# Fitting a minibinder to an alpha/beta fold hydrolase

How can a small protein cover a surface that mixes greasy side chains with charges and polar groups? Burying the first is usually favorable, while burying the others costs them their water. This site on an alpha/beta fold hydrolase from Oceanospirillales poses that problem.

Target sequence: MRLFSSTLILYLSLVLSGCSNLTSLFFYPQKHYLRTPEDINLAYEEVITQAADGTELVSWFLPATVQSEQYDSFSAKNQPPIVLFLHGNAENISTHIGSVYWLPEQGVSVYLLDYRGYGHSQGKAYIPAIFQDVEASLIWLRQRFPKRNIYILGQSIGSAIAATSMAMFKTEYNLSGLILDSSFTGYRDIAQYATASSLFTWIMWPFTWLIPTQWDPKHYIAQISPKPILMFHSEDDGILPYELGRELYLEAKQPKLWQVSEGGHIQTFNSEKYRKILLEFLI

Starting binder: MDFSYLTREEKDFLMFSAFLLLSYNPDGDDEELDEAYDEFLDGYFILRGDPEAVDRFLEELREKWSGYPEAAAMISLIIEAHEAMFLGR

Predicted complex (target, then binder):
Amino acid sequence: MRLFSSTLILYLSLVLSGCSNLTSLFFYPQKHYLRTPEDINLAYEEVITQAADGTELVSWFLPATVQSEQYDSFSAKNQPPIVLFLHGNAENISTHIGSVYWLPEQGVSVYLLDYRGYGHSQGKAYIPAIFQDVEASLIWLRQRFPKRNIYILGQSIGSAIAATSMAMFKTEYNLSGLILDSSFTGYRDIAQYATASSLFTWIMWPFTWLIPTQWDPKHYIAQISPKPILMFHSEDDGILPYELGRELYLEAKQPKLWQVSEGGHIQTFNSEKYRKILLEFLI
Amino acid sequence: MDFSYLTREEKDFLMFSAFLLLSYNPDGDDEELDEAYDEFLDGYFILRGDPEAVDRFLEELREKWSGYPEAAAMISLIIEAHEAMFLGR
């Protein structure tokens, strides 16, 4: 009875407020770092940038620890690659590094962006503000590495951010390709899926129609061509339904690759098999 | 670290808690409410899986924020939801 009354009050409050930050419901940041790259014997640089609106961002850059002679002999495009890594909706880079920590030993540098509100980054996460954070990272990367190949790798909500960011920024920053691990068509689409399946959250289902759709990856992914796209999705993903990832893939244009993966949500790169597929795409 | 280790109840609780923050701080310009919520998230992710420890943490957090009536009120509703969903109260 009290919980029902509180829910009604919250519903009315959101309607009356104009719901300007409704996409903030997707983000569950944590300020506390669990560990640093130094704790796992990785060299890193703490990168401090400012988004276009002045929001201060604190991210990590992991330089490649191995120089590959193969990068200089086979093509004009065989530069050591950089991965801009866009993580999922919870925690921060100190835990999400678990997906990408292995890349520097393979000759791949990694920029781990902590979005506004995550870790030591200031501000609050919502769409479209996060796209300024991506651009700040790309500015820093191009100032340091004018010629190197930059790929965007996004996992979970980071895949939606990555797809739209790739379309927005591929030309200005000369981006080389996109990798999506566990993706979906749009923010409204996944919110409607998530709220329809639970008694506790079903009352929020009407609110999902207020979620903006103009930045949805389904509206942008076709524009990424001719830059290549690699998409992973597990059929056993309990968070993001395989069908939403597959639907996004079908909207993409060639060159594109679909790789069914194994395991739960965003566990893809725990497996050597999928690590090799990623490396082959980057090199 | 991925989000899939959370149970459905934990995800629903976190979604409800995010809804509470949006209700209390709809424009995102109250830094104190944001700080209180950030402390909640940090503590919750450390302690989840132990509902009694979470409950004690949340009561301590409310005491810490007792001088900010809106933060204390928001935390009180978080406590009520947590107790109802995980402690059978």

Every structure and binding change here is computed by a predictive model, not measured. Each variant mutates the parent, the best binder so far.

## Leu22Phe + Pro26Gly + Tyr37Phe

Problem: Binder Leu22, in helix 1, rests against target Asn21, Leu22 and Leu25. The backbone of its loop residue Pro26 hydrogen-bonds to target Asn21, and Tyr37 in helix 2 grazes target Tyr28. What do these mutations do to the complex's predicted strength?

Solution: They weaken it, and the parent stays. The model cannot place this variant reliably, so contacts offer no explanation.

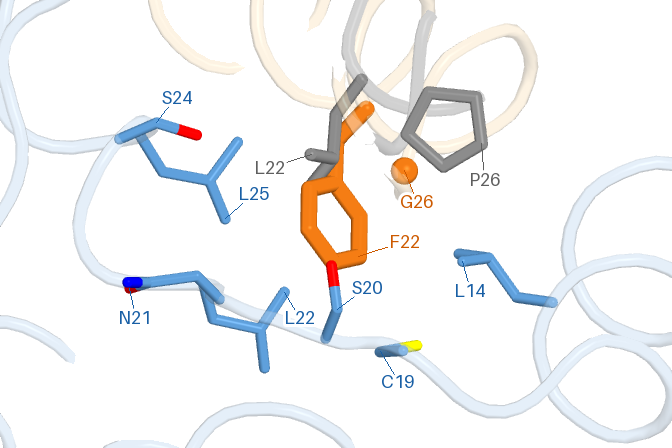
Leu22Phe + Pro26Gly near target Asn21, Leu22 and Leu25, with old side chains gray, new ones orange and target residues blue. These views use one predicted model apiece and draw its polar contacts as dashes; the discussion ignores those that don't recur across predictions.

## Ser4Phe + Ala18Arg + Ser23Val

Problem: Ser4, in the binder's opening loop, touches target Ile239 and His265. In helix 1, Ala18 meets target Leu25 and Tyr28, while Ser23 skims target Leu10, Ser13 and Leu14. True or false: this variant is predicted to bind less well than the parent.

Solution: False; predicted binding improves greatly, making this the parent. The binder shifts, and Phe4 finds no steady partner. Arg18 keeps alanine's neighbors and hydrogen-bonds to target Ser24's backbone, while Val23 meets target Leu12. Either addition could help, but their effects cannot be separated.

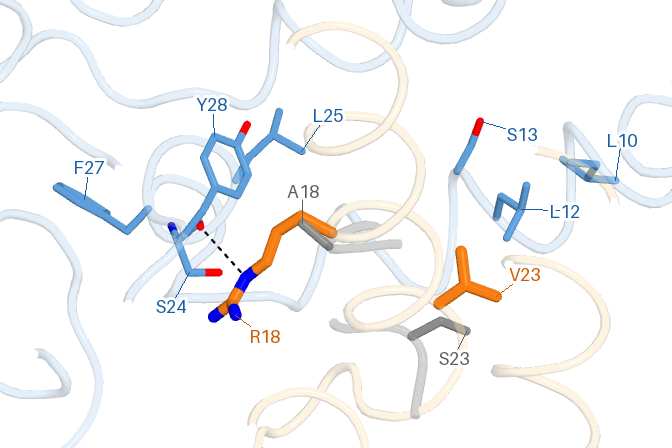
Ala18Arg + Ser23Val near target Leu12, Ser24, Leu25 and Tyr28.

## Leu14Phe + Arg18Val

Problem: In binder helix 1, Leu14 leans on target Tyr28, and Arg18 bonds to target Ser24. Does this variant enhance predicted binding?

Solution: No, it reduces it sharply and is dropped. No trustworthy pose emerges. Valine's side chain cannot donate arginine's hydrogen bond, though the bulkier Phe14 may also matter.

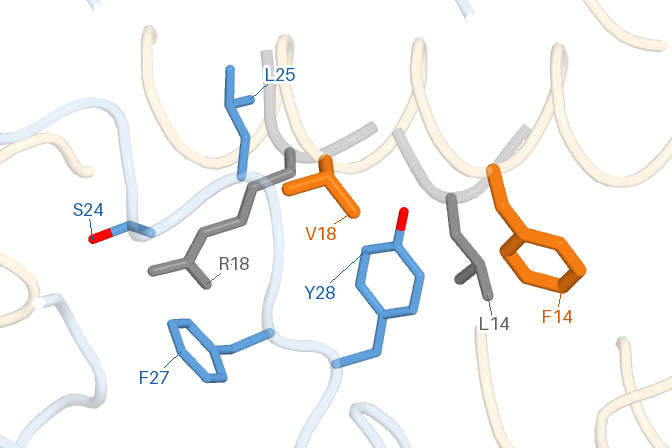
Leu14Phe + Arg18Val near target Ser24, Leu25, Phe27 and Tyr28.

## Leu22Phe

Problem: Binder Leu22 nestles against target Leu22 and Leu25. Judge this mutation alone: does modelled binding drop?

Solution: Yes, steeply, so leucine stays. The ring reaches the same leucines, but the binder shifts, separating its Phe3 from target Thr95 and His96, and its Met15 from target Leu25. The patch probably cannot fit a ring without disturbing other contacts.

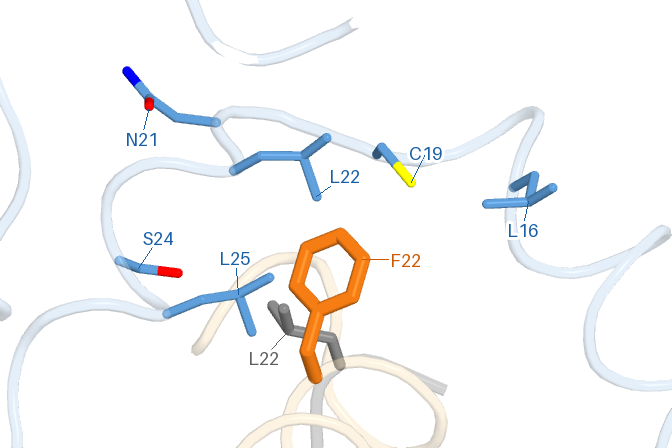
Leu22Phe near target Asn21, Leu22 and Leu25.

## Phe3Tyr + Phe4Trp + Asp12Ala

Problem: In the binder's loop, Phe3 touches target Thr95, His96 and Ile266, while Phe4 lacks a lasting contact. Asp12 in helix 1 hydrogen-bonds to target Ser198 and touches Thr201. Is predicted binding up, down or flat?

Solution: Far down, and the parent stands. Without a dependable pose, the lost aspartate bond and the enlarged rings all remain suspects.

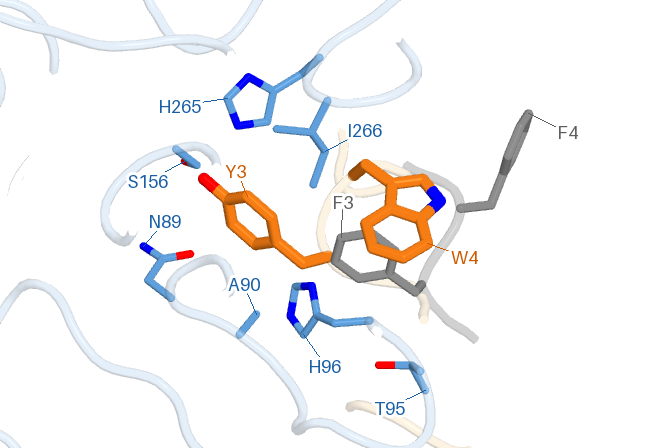
Phe3Tyr + Phe4Trp laid onto the parent's pose, near target Thr95, His96 and Ile266.

## Arg18Lys + Asp34Glu

Problem: Binder Arg18 bonds to target Ser24's backbone, and Asp34 in helix 2 forms a salt bridge with target Lys124. Do these mutations strengthen the binder's predicted hold?

Solution: Yes, and both are carried forward. Lys18 bonds to the backbones of target Ser24 and Phe27, Glu34 keeps the salt bridge, and binder Ala84 gains target Phe200. Lysine's compact ammonium group may fit well between backbone carbonyls, though this pair of mutations cannot establish that.

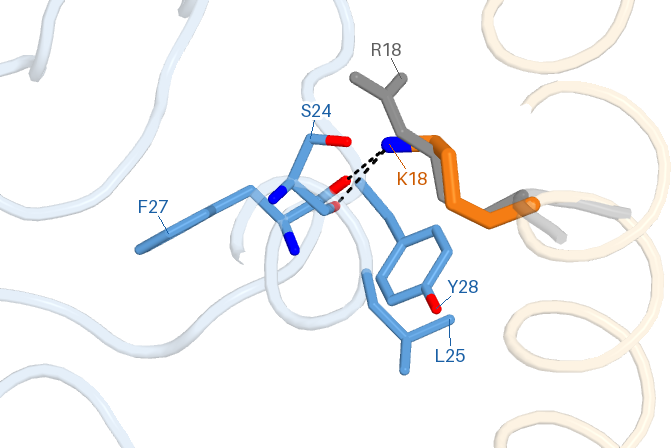
Arg18Lys near target Ser24, Leu25, Phe27 and Tyr28.

## Asp42Trp

Problem: Asp42, in binder helix 2, hydrogen-bonds to the backbones of target Lys31 and His32, and to the histidine's side chain. What does tryptophan do to the complex's computed strength?

Solution: It weakens it, so aspartate stays. Trp42 lies against target Gln30 and His32 without those bonds, and binder Arg48 loses its salt bridge to target Glu91. Packing apparently cannot repay the lost polar interactions.

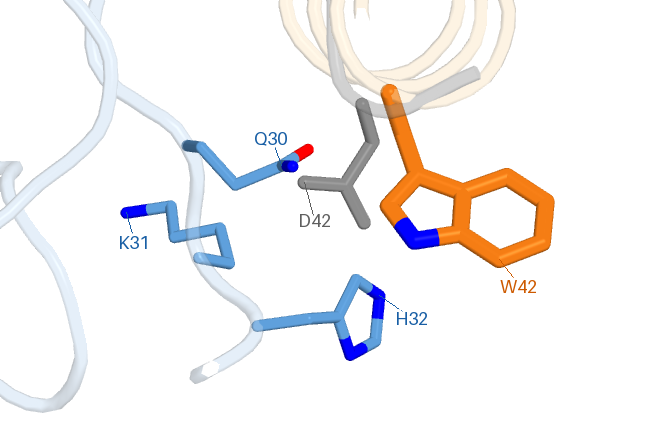
Asp42Trp near target Gln30, Lys31 and His32.

## Phe3Leu + Phe19Val

Problem: Binder Phe3 now touches target Gly98 and Ile266, while Phe19 in helix 1 covers target Met204 and Phe207. True or false: predicted binding falls below the parent's.

Solution: True, and both rings stay. Leu3 still finds target His96 and Gly98, but Val19 only brushes target Leu10, Leu25 and Met204. Valine is plausibly too short for this greasy patch, although either mutation could be responsible.

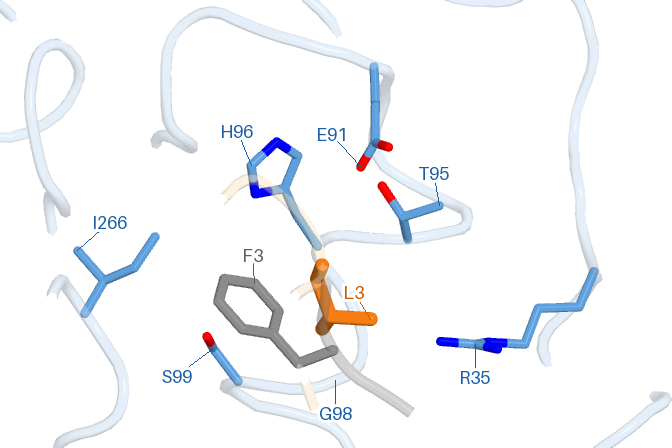
Phe3Leu near target His96, Gly98 and Ile266.

## Phe4His + Leu6Ile + Asp12Leu

Problem: In this parent's loop, Phe4 contacts target Thr95 and His96, and Leu6 contacts target Ala90. Binder Asp12 bonds to target Ser198. Does the variant enhance modelled binding?

Solution: No, it reduces it greatly and is set aside. His4 and Ile6 scarcely reach the target, and Leu12 trades the hydrogen bond for contact with target Ala194. Looser loop packing and the missing bond may both contribute.

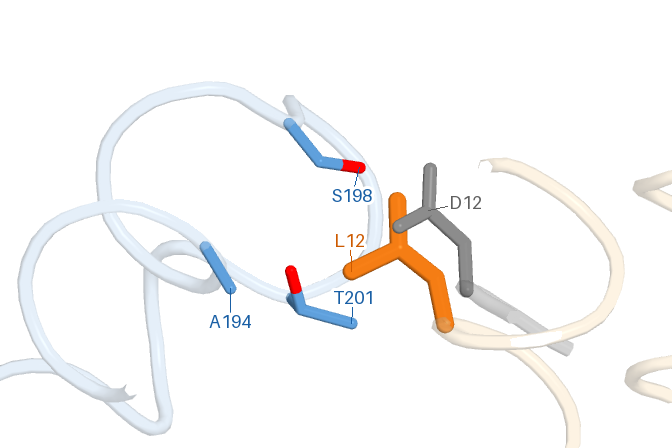
Asp12Leu near target Ala194, Ser198 and Thr201.

## Lys18Arg

Problem: Binder Lys18 bridges the backbones of target Ser24 and Phe27. Judge this reversal, with the binder's Glu34 retained: does predicted binding drop?

Solution: Yes, by a wide margin, so lysine stays. Arginine keeps the packing and the Ser24 bond but misses Phe27. This isolates position 18 and suggests that hydrogen-bond geometry matters beyond positive charge.

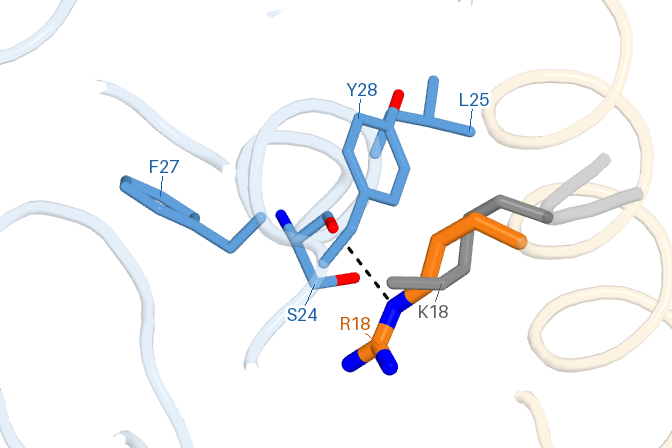
Lys18Arg near target Ser24, Leu25, Phe27 and Tyr28.

## Met15Tyr

Problem: Met15, in binder helix 1, lies among target Leu25, Ala194 and Met204. Up, down or flat: where does computed binding go?

Solution: Far down, and methionine remains. Tyr15 meets target Tyr28 instead, the binder moves, and its Lys11 and Arg48 lose their links to target Asn89 and Glu91. Flexible methionine probably fits a space that a rigid, polar-tipped ring cannot.

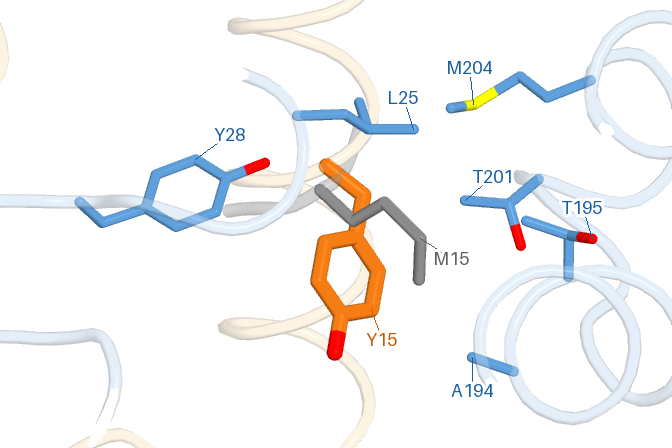
Met15Tyr near target Leu25, Tyr28, Ala194 and Met204.

## Leu41Lys + Met85Tyr

Problem: Leu41 in binder helix 2 covers target Tyr28 and Pro29, and Met85 in helix 4 touches target Phe200. Do these mutations strengthen the predicted hold?

Solution: No, it becomes much weaker, and neither is kept. Lys41 and Tyr85 bond to the backbones of target Pro29 and Phe200, respectively, but binder Arg8 and Asp42 lose bonds to target Ser197 and Lys31. The new bonds may come at the expense of better ones.

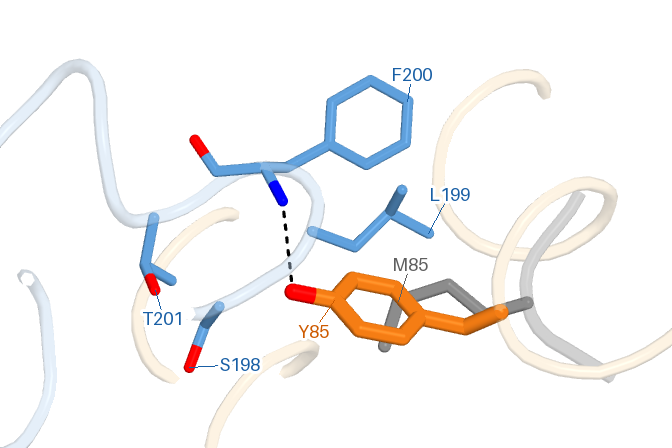
Met85Tyr near target Leu199 and Phe200.

## Phe3Lys + Phe16Glu + Leu41Gln

Problem: Binder Phe3 meets target Gly98 and Ile266; Phe16 in helix 1 grazes target Phe200, Thr201 and Met204; and binder Leu41 covers target Tyr28 and Pro29. What happens to the complex's predicted strength?

Solution: It falls greatly, and the parent stands. Lys3 has no stable partner, Glu16 sits near greasy target residues, and Gln41 keeps its packing while bonding to target Pro29's backbone. Losing hydrophobic surface is a likely cost, with no single mutation isolated.

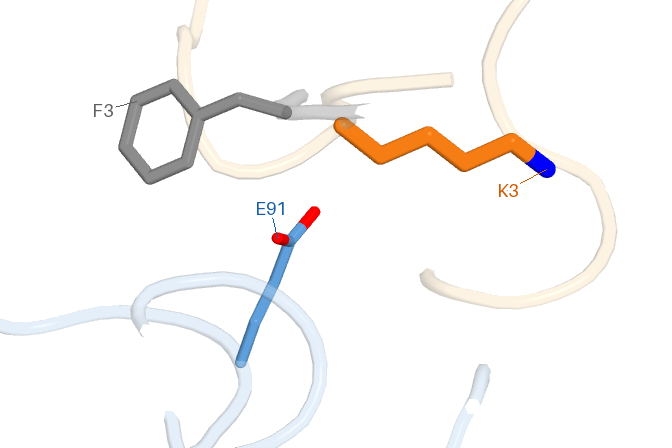
Phe3Lys near target Glu91, with the parent laid onto the variant's pose.

## Lys11Glu

Problem: Lys11, in binder helix 1, hydrogen-bonds to target Asn89 and touches Ile239. True or false: with this charge reversed, the binder is predicted to bind less well.

Solution: False; predicted binding improves, and the mutation is kept. Glu11 retains both partners, as asparagine can donate or accept hydrogen bonds. Binder Met15 leaves target Ala194 but gains Phe26 and a backbone bond to Tyr28, which binder Lys18 no longer touches. This adjustment may help, but position 11's own contacts do not explain the gain.

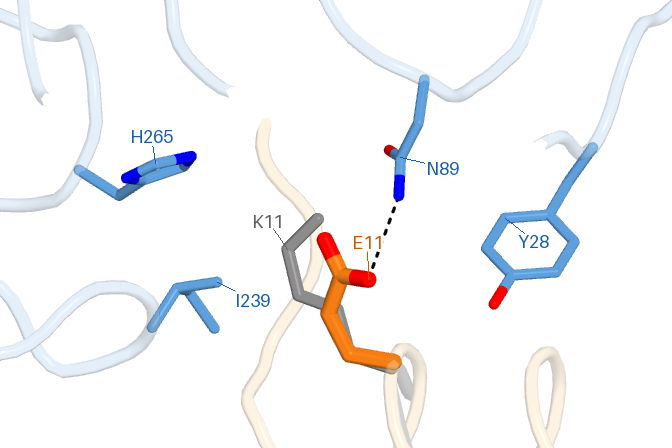
Lys11Glu near target Tyr28, Asn89, Ile239 and His265.

## What does this target want?

The best design carries Ser4Phe + Lys11Glu + Ala18Lys + Ser23Val + Asp34Glu. It is predicted to bind far better than the start, with a confidently modelled interface.

Final binder: MDFFYLTREEEDFLMFSKFLLLVYNPDGDDEELEEAYDEFLDGYFILRGDPEAVDRFLEELREKWSGYPEAAAMISLIIEAHEAMFLGR

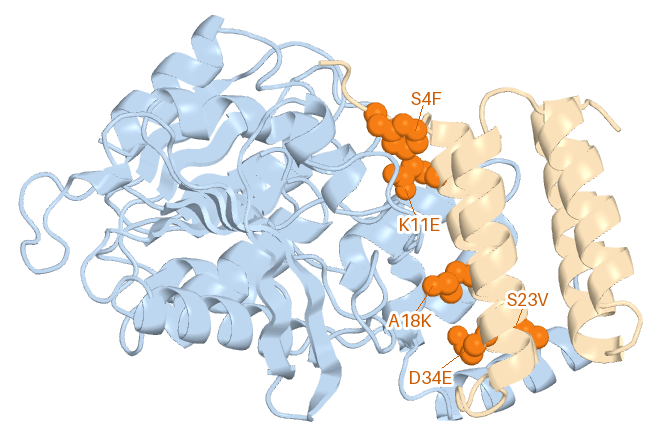
The final complex, with the target pale blue, the binder pale orange and side chains that differ from the start as orange spheres.

The predictions favor a hydrophobic face on binder helix 1: flexible Met15 and aliphatic Leu22 around target Leu25, and probably aromatic Phe19 against target Met204 and Phe207. Combined mutations give more tentative support to nonpolar side chains at binder positions 3, 4, 23 and 41.

Around that face, they favor well-placed polar groups: Lys18 for the backbones of target Ser24 and Phe27, Glu11 beside target Asn89, and Asp42 for target Lys31 and His32. Binder Asp12 seems worth keeping for target Ser198, and either acid at position 34 pairs with target Lys124.

They disfavor the rings tried at binder positions 15, 22 and 42, arginine in place of Lys18, and new contacts that displace existing hydrogen bonds.